# Mutating a nanobody against a mycobacterial DUF732 protein

The target was a DUF732 domain-containing protein from Mycobacteriaceae: MALLKTLTVCAALTTAAGALSAPAAADDALFVDMLDMVGISVGDSATAVAVGRGVCASLDSGQQLPAVVEQLSATHGITVEDASMVAGFSVAEYCDHHEGALKPG

Starting nanobody, numbered sequentially along the chain: QVQLVESGGALVQPGGSLRLSCAASGFTSRPFAVRWYRQAPGKEREWVAGMVTKNGKTSYEDSVKGRFTISRDDARNTVYLQMNSLKPEDTAVYYCNVIGYGFYWGQGTQVTVSS

Folding the sequences together gives this model.
């Protein structure tokens, strides 16, 4: 009796609950709030989060910050200054080990 | 070099007030945002308040909204956190954080709210 019902419930828990329990939602909300506060729009909240994580993926792959900024500017129709802010907030929130890429020089 | 120095942390009774300062030096360009974080013993560091430098707009974590106010003095390169109606749950080390062409933390200042 217990074996029949338990297997179904365990499958549901393993696929969703573990991933959703990460503090990513709190970090995502702060990231979106920072973009809203500067008046930068790259889409809805889900799109903005994907953009921020995408910045980190690009830096992880070895792309240089100026190239990432130009891509953001071109893709989202925002200024290079605004794209620099998007990149800075993305690194701060999602991949702070890339903070060296933000520094001048 | 870039430096951030927090000050103003103290022991205060519940219902009391404190003003924290974050003095910044060594920046060659305007930062994008200044944020306050706090870390209570045994807990993860959590965001408290933020200000974007472009337009001065501010945002607050729900539990401090209406009690805490972030402000700045550009002439002194200093950001403040005014904390009113303090509660024991506000006890933490408070950190200043700056995002710009670089990502910077101060060393923290201890706030203790206790009877």
């Amino acid at each position: 009796m217990a074996l029949l019902k338990t297997l179904t419930v365990c499958a549901a828990l393993t696929t969703a609950a573990g991933a959703l329990s990460a503090p990513a939602a709190a970090d995502d909300a702060l990231f979106v709030d920072m973009l809203d506060m500067v008046g930068i729009s790259v889409g809805d909240s889900a799109t903005a989060v994907a953009v921020g994580r995408g910045v980190c993926a690009s830096l992880d792959s070895g792309q240089q910050l100026p190239a990432v900024v130009e891509q953001l500017s071109a893709t989202h129709g925002i200024t290079v200054e605004d794209a620099s802010m998007v990149a800075g907030f993305s690194v701060a929130e999602y991949c702070d080990h890339h903070e060296g890429a933000l520094k001048p020089g | 070099q870039v430096q951030l120095v927090e000050s103003g942390g103290a022991l205060v009774q519940p219902g009391g007030s404190l003003r924290l300062s974050c003095a910044a030096s060594g920046f060659t360009s305007r930062p994008f945002a200044v944020r306050w974080y706090r870390q209570a013993p045994g807990k993860e560091r959590e965001w408290v308040a933020g200000m974007v430098t472009k337009n001065g707009k501010t945002s607050y974590e729900d539990s401090v909204k209406g009690r805490f106010t972030i402000s700045r003095d550009d002439a002194r390169n200093t950001v403040y956190l005014q904390m009113n109606s303090l509660k024991p749950e506000d006890t933490a080390v408070y950190y200043c954080n700056v995002i710009g062409y670089g990502f910077y933390w101060g060393q923290g200042t201890q706030v203790t709210v206790s009877s």

All structures and binding effects here were predicted by computation, not measured in a lab.

## Round 1: Y104E

Binder Y104, in CDR3, rested against target K103. Swapping it for glutamate left predicted affinity about the same, so the starting design remained the current lead. E104 only grazed K103 and formed no salt bridge. An opposite charge near this lysine apparently offered no net advantage over the ring.

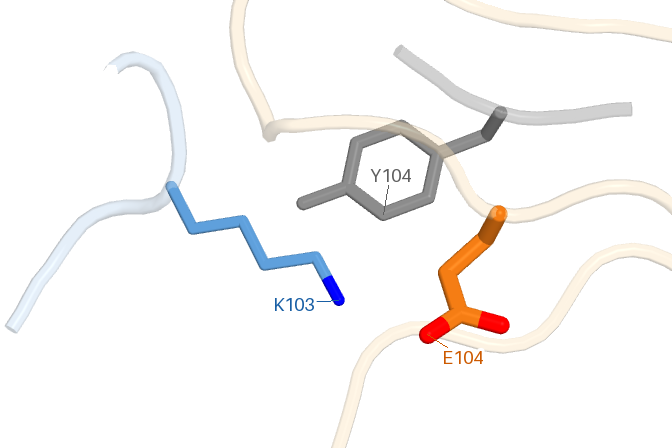
Y104E beside target K103, with the old side chain in gray, the new one in orange and target residues in blue. Here and below, any dashes link polar atoms that lie close in one sampled model; the discussion ignores those that don't recur across predictions.

## Round 2: I99L

The nanobody's I99, also in CDR3, packed against helical target residues F89 and A92. With leucine there, modelled binding went down relative to the current lead. The variant could not be placed reliably on the target. Leucine has the same size as isoleucine but branches one carbon further out, so this spot may be sensitive to shape.

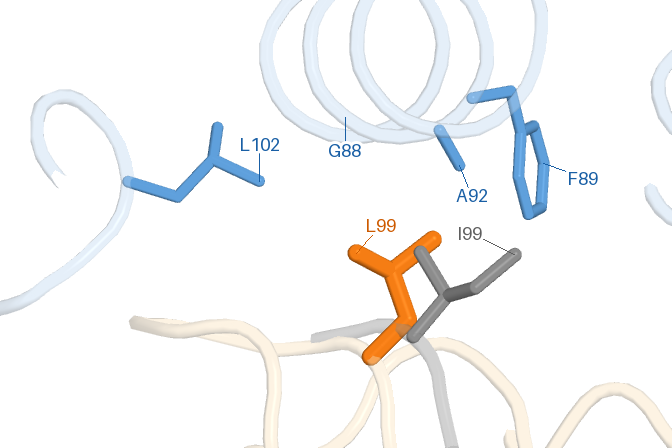
I99L with target G88, F89, A92 and L102.

## Round 3: Y104M

This mutation replaced the binder tyrosine lying against target K103 with flexible methionine. It was predicted to disfavor binding, and no trustworthy pose emerged. Since glutamate had been tolerated, losing the ring cannot be the whole story. An exposed position might prefer some polarity, but the contacts do not settle it.

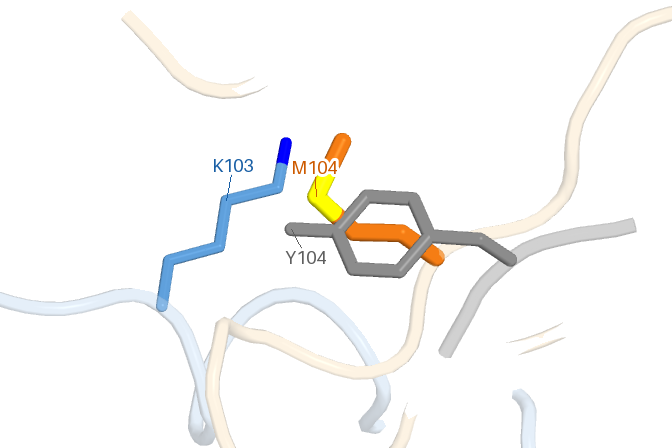
Y104M next to target K103.

## Round 4: A33I

In CDR1, binder A33 touched target F89 with its lone methyl group. The isoleucine variant came out as probably looser than the current lead in the predictions. Its placement was uncertain, but an alanine already touching an aromatic ring may leave little room for a branched side chain.

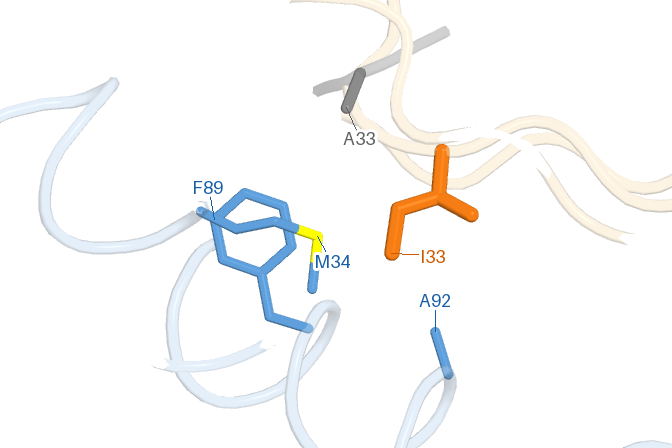
A33I among target M34, F89 and A92.

## Round 5: V52R

V52, in the binder's CDR2, sat against M37 and V38 on a target helix. Computed affinity decreased with arginine, and the model found no convincing binding arrangement. Both neighbors are nonpolar, so a long, charged side chain would likely be cramped and lose hydration without gaining a partner.

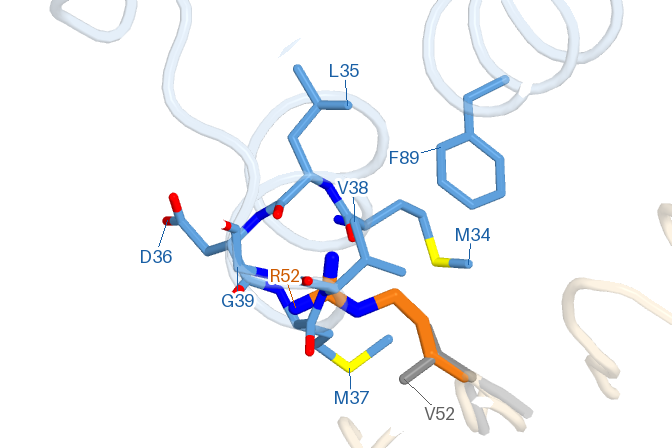
V52R, overlaid on the earlier design's pose, near target M34, M37, V38 and F89.

## Round 6: F32T

The ring of binder F32, in CDR1, lay across target S84, M85 and F89. The threonine variant's predicted affinity was lower than the current lead's. No dependable pose was available, but a short, partly polar side chain probably could not cover the same largely hydrophobic patch.

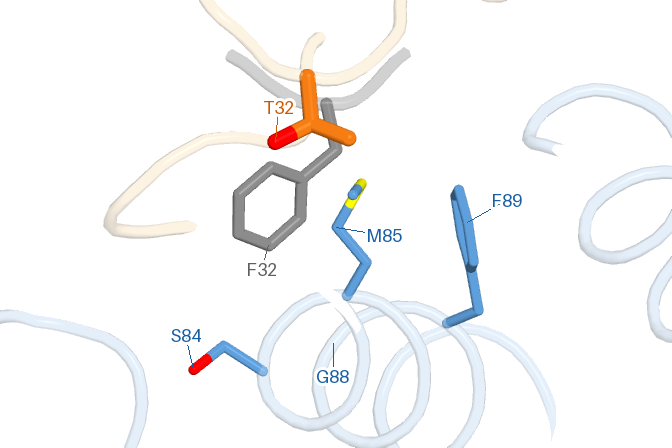
F32T with target S84, M85, G88 and F89.

## Round 7: G100Y

Binder G100, in CDR3, only brushed target L102. Putting tyrosine there sent predicted binding down and left the complex poorly defined. So slight a contact explains little. Glycine allows backbone angles that other residues resist, and the loop may have needed that freedom.

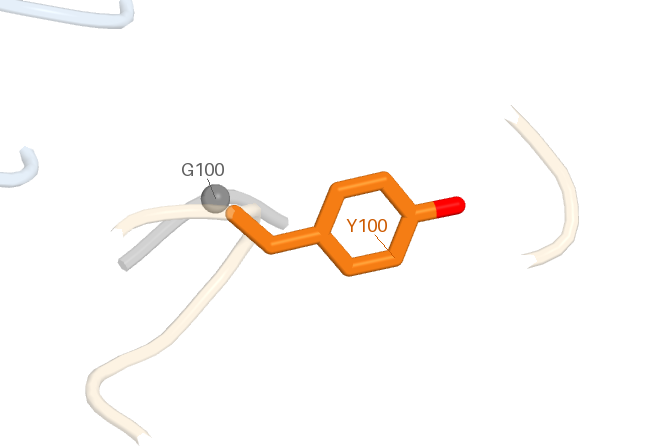
G100Y, with no target residue close enough to be drawn.

## Round 8: I99Y

Here tyrosine replaced the binder isoleucine that contacted target F89 and A92. The modelled effect on binding was unfavorable, with no reliable pose. An aromatic partner for F89 sounds attractive, but if even leucine fitted poorly, a larger, rigid ring was probably hard to accommodate.

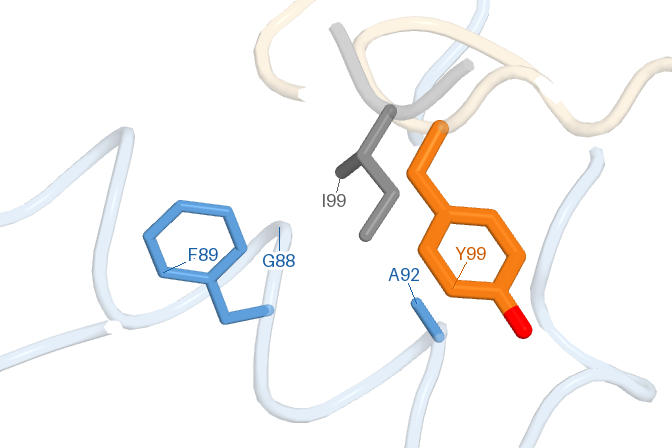
I99Y facing target G88, F89 and A92.

## Round 9: A33W

Binder A33, the small residue against target F89, became tryptophan. The prediction flagged this variant as probably looser than the current lead, and it could not be positioned with confidence. Together with A33I, this suggested that extra bulk here keeps the two surfaces from closing.

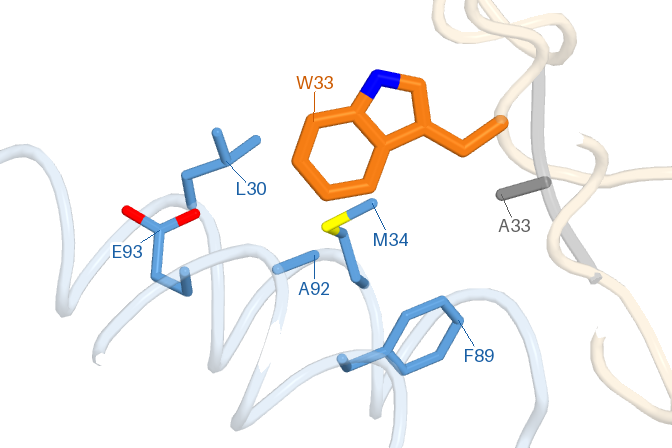
A33W among target L30, M34, F89, A92 and E93.

## Round 10: K57E

The binder's K57, in CDR2, leaned on target M37. Reversing its charge decreased computed affinity, and the binding geometry became uncertain. Glutamate has less hydrocarbon to lay against methionine, and it may also have been repelled by nearby target D36. This one mutation could not separate the two effects.

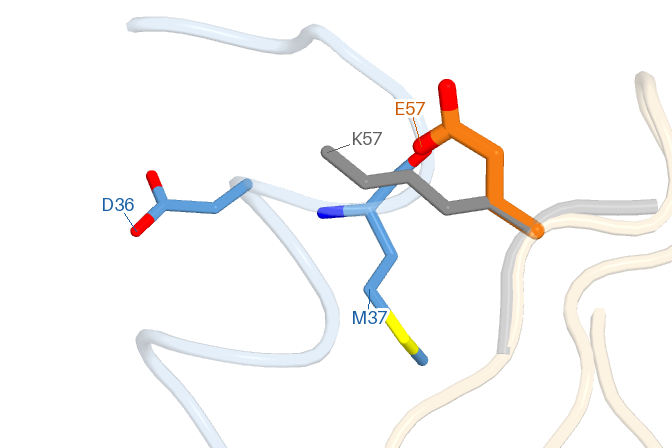
K57E, overlaid on the earlier design's pose, beside target D36 and M37.

## Round 11: I99S

Serine was next in place of binder I99, the partner of target F89 and A92. Its predicted affinity was lower than the current lead's, again without a credible pose. Serine presumably left a nonpolar surface uncovered. With smaller, larger and equally sized replacements all losing ground, isoleucine's particular shape seemed to matter.

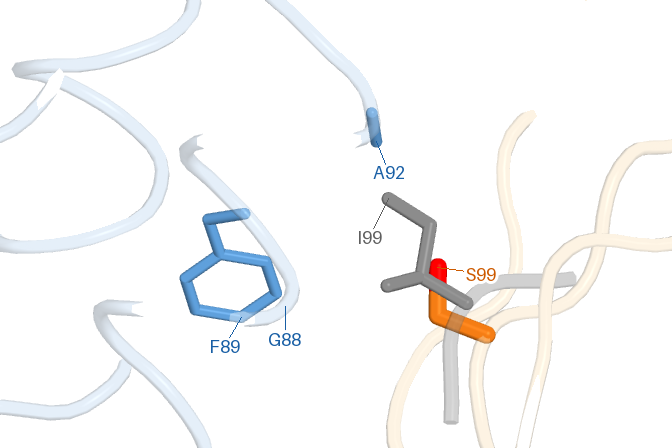
I99S, overlaid on the earlier design's pose, with target G88, F89 and A92.

## Round 12: Y101G

Binder Y101, in CDR3, made only glancing contact with target S84, L102, K103 and P104. Removing its side chain left modelled binding essentially flat, and the starting design stayed the current lead. G101 still skimmed L102, K103 and P104, though not S84. The ring evidently contributed little in this setting.

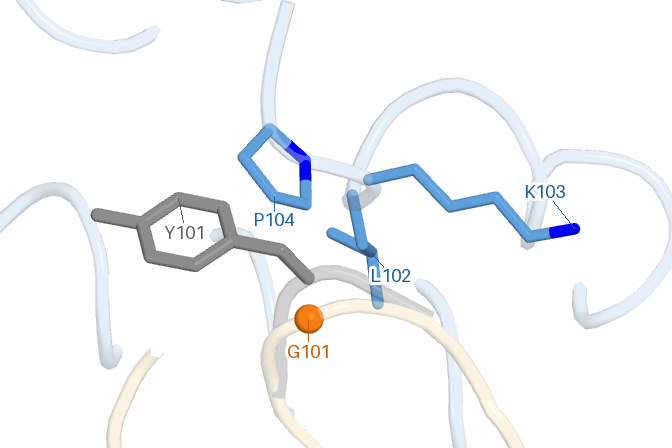
Y101G near target L102, K103 and P104, with the old binder overlaid on the new pose.

## Round 13: S59L

In CDR2, binder S59 hydrogen-bonded to target D33 and touched M37. Changing it to leucine was predicted to favor binding strongly, and this variant became the current lead.

L59 gave up the hydrogen bond and packed against both D33 and M37. Elsewhere, binder R35 lost its contact with target M34. The likely explanation is that the hydrogen bond was worth little, because water can satisfy an accessible aspartate, whereas leucine buried more nonpolar surface against the helix.

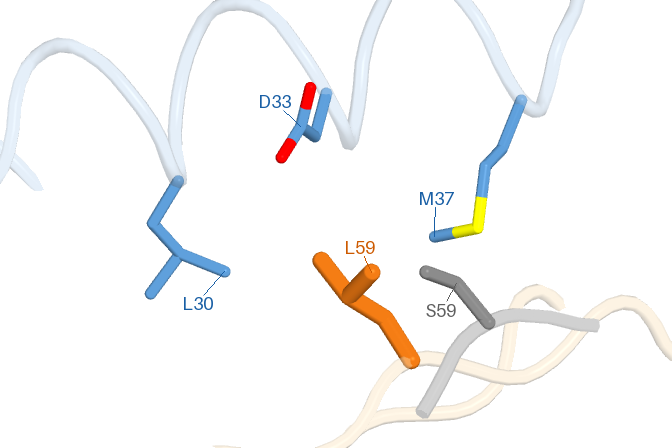
S59L with target L30, D33 and M37.

## Round 14: R35W

Binder R35, listed here with CDR1, formed a salt bridge with target E93. The tryptophan variant was flagged as probably much looser than the current lead, and the prediction gave no reliable complex. The mutation removed a charge partner and put a broad ring close to F89 and M34 on the target. Either leaving E93 unpaired or crowding could account for the large drop.

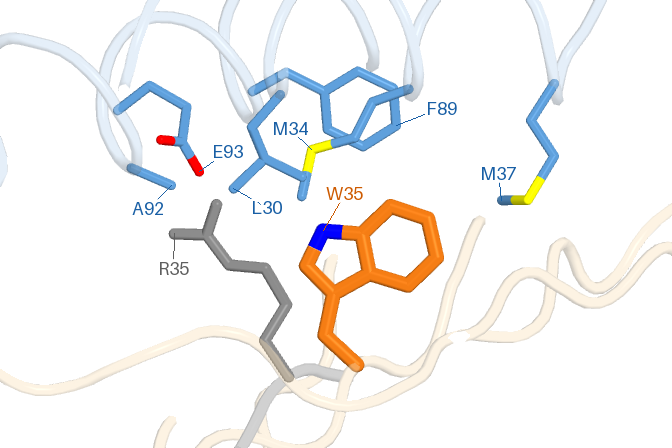
R35W among target L30, M34, M37, F89, A92 and E93.

## Round 15: F103L

The binder's F103, in CDR3, packed against target A92, D96 and E99, and its backbone hydrogen-bonded to the backbone of target G100. With leucine, computed affinity increased, making S59L+F103L the current lead.

L103 kept the same packing partners, while the backbone hydrogen bond disappeared. The contacts therefore do not explain the gain. Possibly the smaller, nonplanar side chain settled more comfortably into this spot.

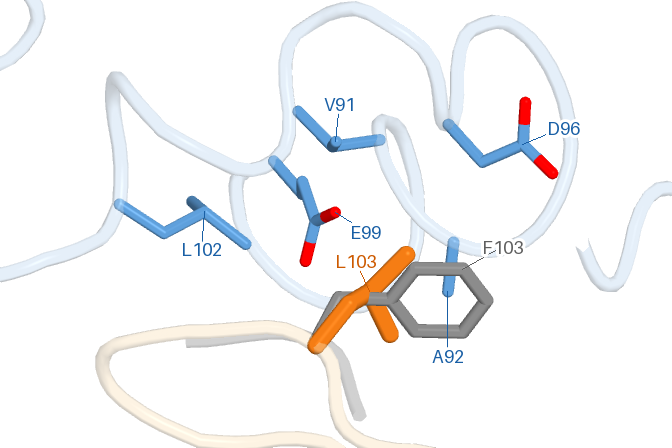
F103L with target V91, A92, D96, E99 and L102, with the old binder overlaid on the new pose.

## Round 16: K54R

In the current lead, CDR2 residue K54 formed a salt bridge with target D82 and a hydrogen bond to the backbone of target V38. The arginine variant's predicted affinity was higher, so S59L+F103L+K54R took over.

R54 retained both interactions, added a salt bridge to target E81 and lay against M85. Arginine reaches further than lysine and spreads its charge over a flat group with several hydrogen-bond donors, which probably let it serve both neighboring acids.

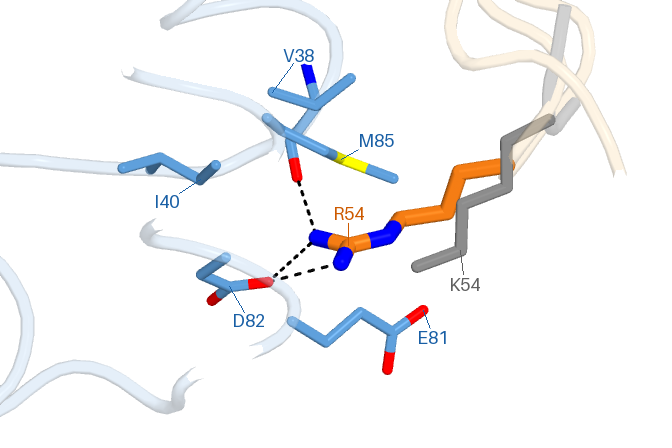
K54R with target V38, I40, E81, D82 and M85.

## Round 17: S29F

Binder S29, in CDR1, had no persistent contact with the target. With phenylalanine, modelled binding went down relative to the current lead, and the mutation was dropped. Yet F29 did pack against target P104, as did binder Y101. These contacts do not account for the loss. P104 lies in a loop at the end of the chain, which may be too mobile to reward extra packing.

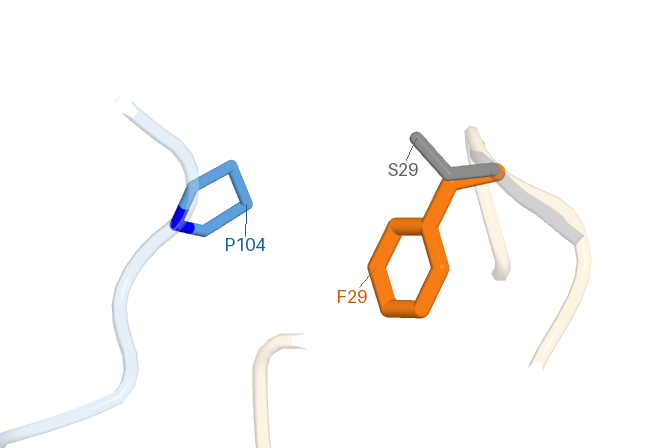
S29F beside target P104.

## Round 18: F32M

Binder F32, still spanning target S84, M85 and F89, was changed to methionine. This was predicted to disfavor binding, so the current lead stood. M32 held on to M85 but lost S84 and F89, and a new contact between binder Y101 and target P104 evidently did not compensate. Taken with F32T, this suggested that the patch needs the breadth of a ring, beyond simple hydrophobicity.

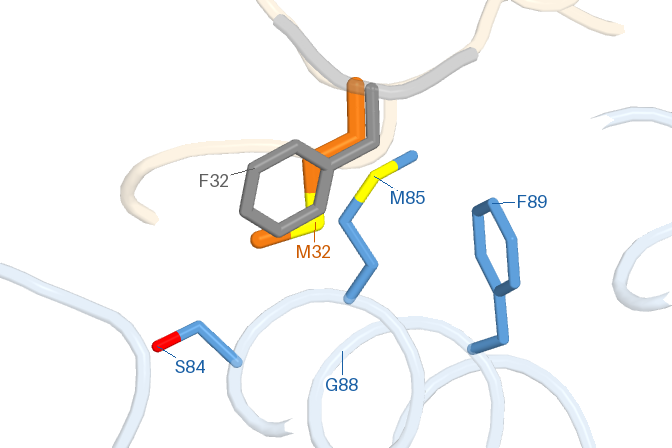
F32M with target S84, M85, G88 and F89.

## The resulting design

The best design was S59L+F103L+K54R, with a confidently modelled interface and predicted binding far better than the start.

Its sequence: QVQLVESGGALVQPGGSLRLSCAASGFTSRPFAVRWYRQAPGKEREWVAGMVTRNGKTLYEDSVKGRFTISRDDARNTVYLQMNSLKPEDTAVYYCNVIGYGLYWGQGTQVTVSS

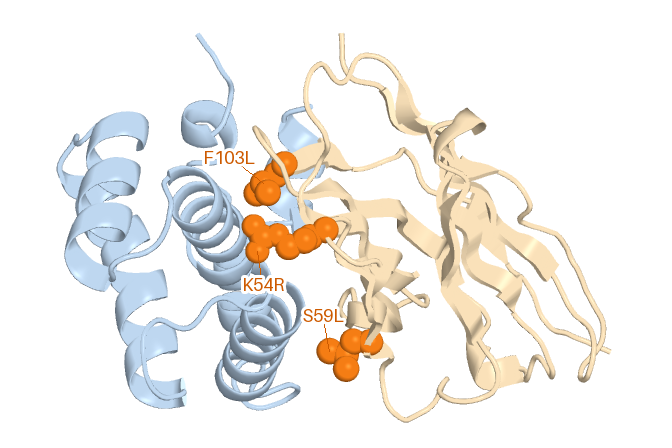
The whole final complex, with the target in pale blue, the binder in pale orange and the side chains that differ from the start as orange spheres.

## What this target wants from a binder

The predictions favored close nonpolar packing on two helical surfaces. Around target F89, they preferred a broad aromatic at binder position 32, a tiny alanine at 33 and isoleucine at 99. Nearby, leucine did better than phenylalanine at binder 103, contacting target V91, A92, D96, E99 and L102 in the final model.

Around target M37, the favored binder residues were valine at 52, lysine at 57 and especially leucine at 59. Binder N55 hydrogen-bonded to the M37 backbone and framework W47 covered target L30, though neither was tested by mutation.

For the target's acidic residues, the models favored well-placed arginines: binder R35 for E93, and binder R54 for E81 and D82.

The predictions argued against bulk at binder 33 or 100, arginine at 52, glutamate at 57, tryptophan at 35 and trading away the shapes of F32 and I99. Mutations facing the target's K103 and P104 brought no predicted gain, so the helical surfaces looked like the better place to improve the fit.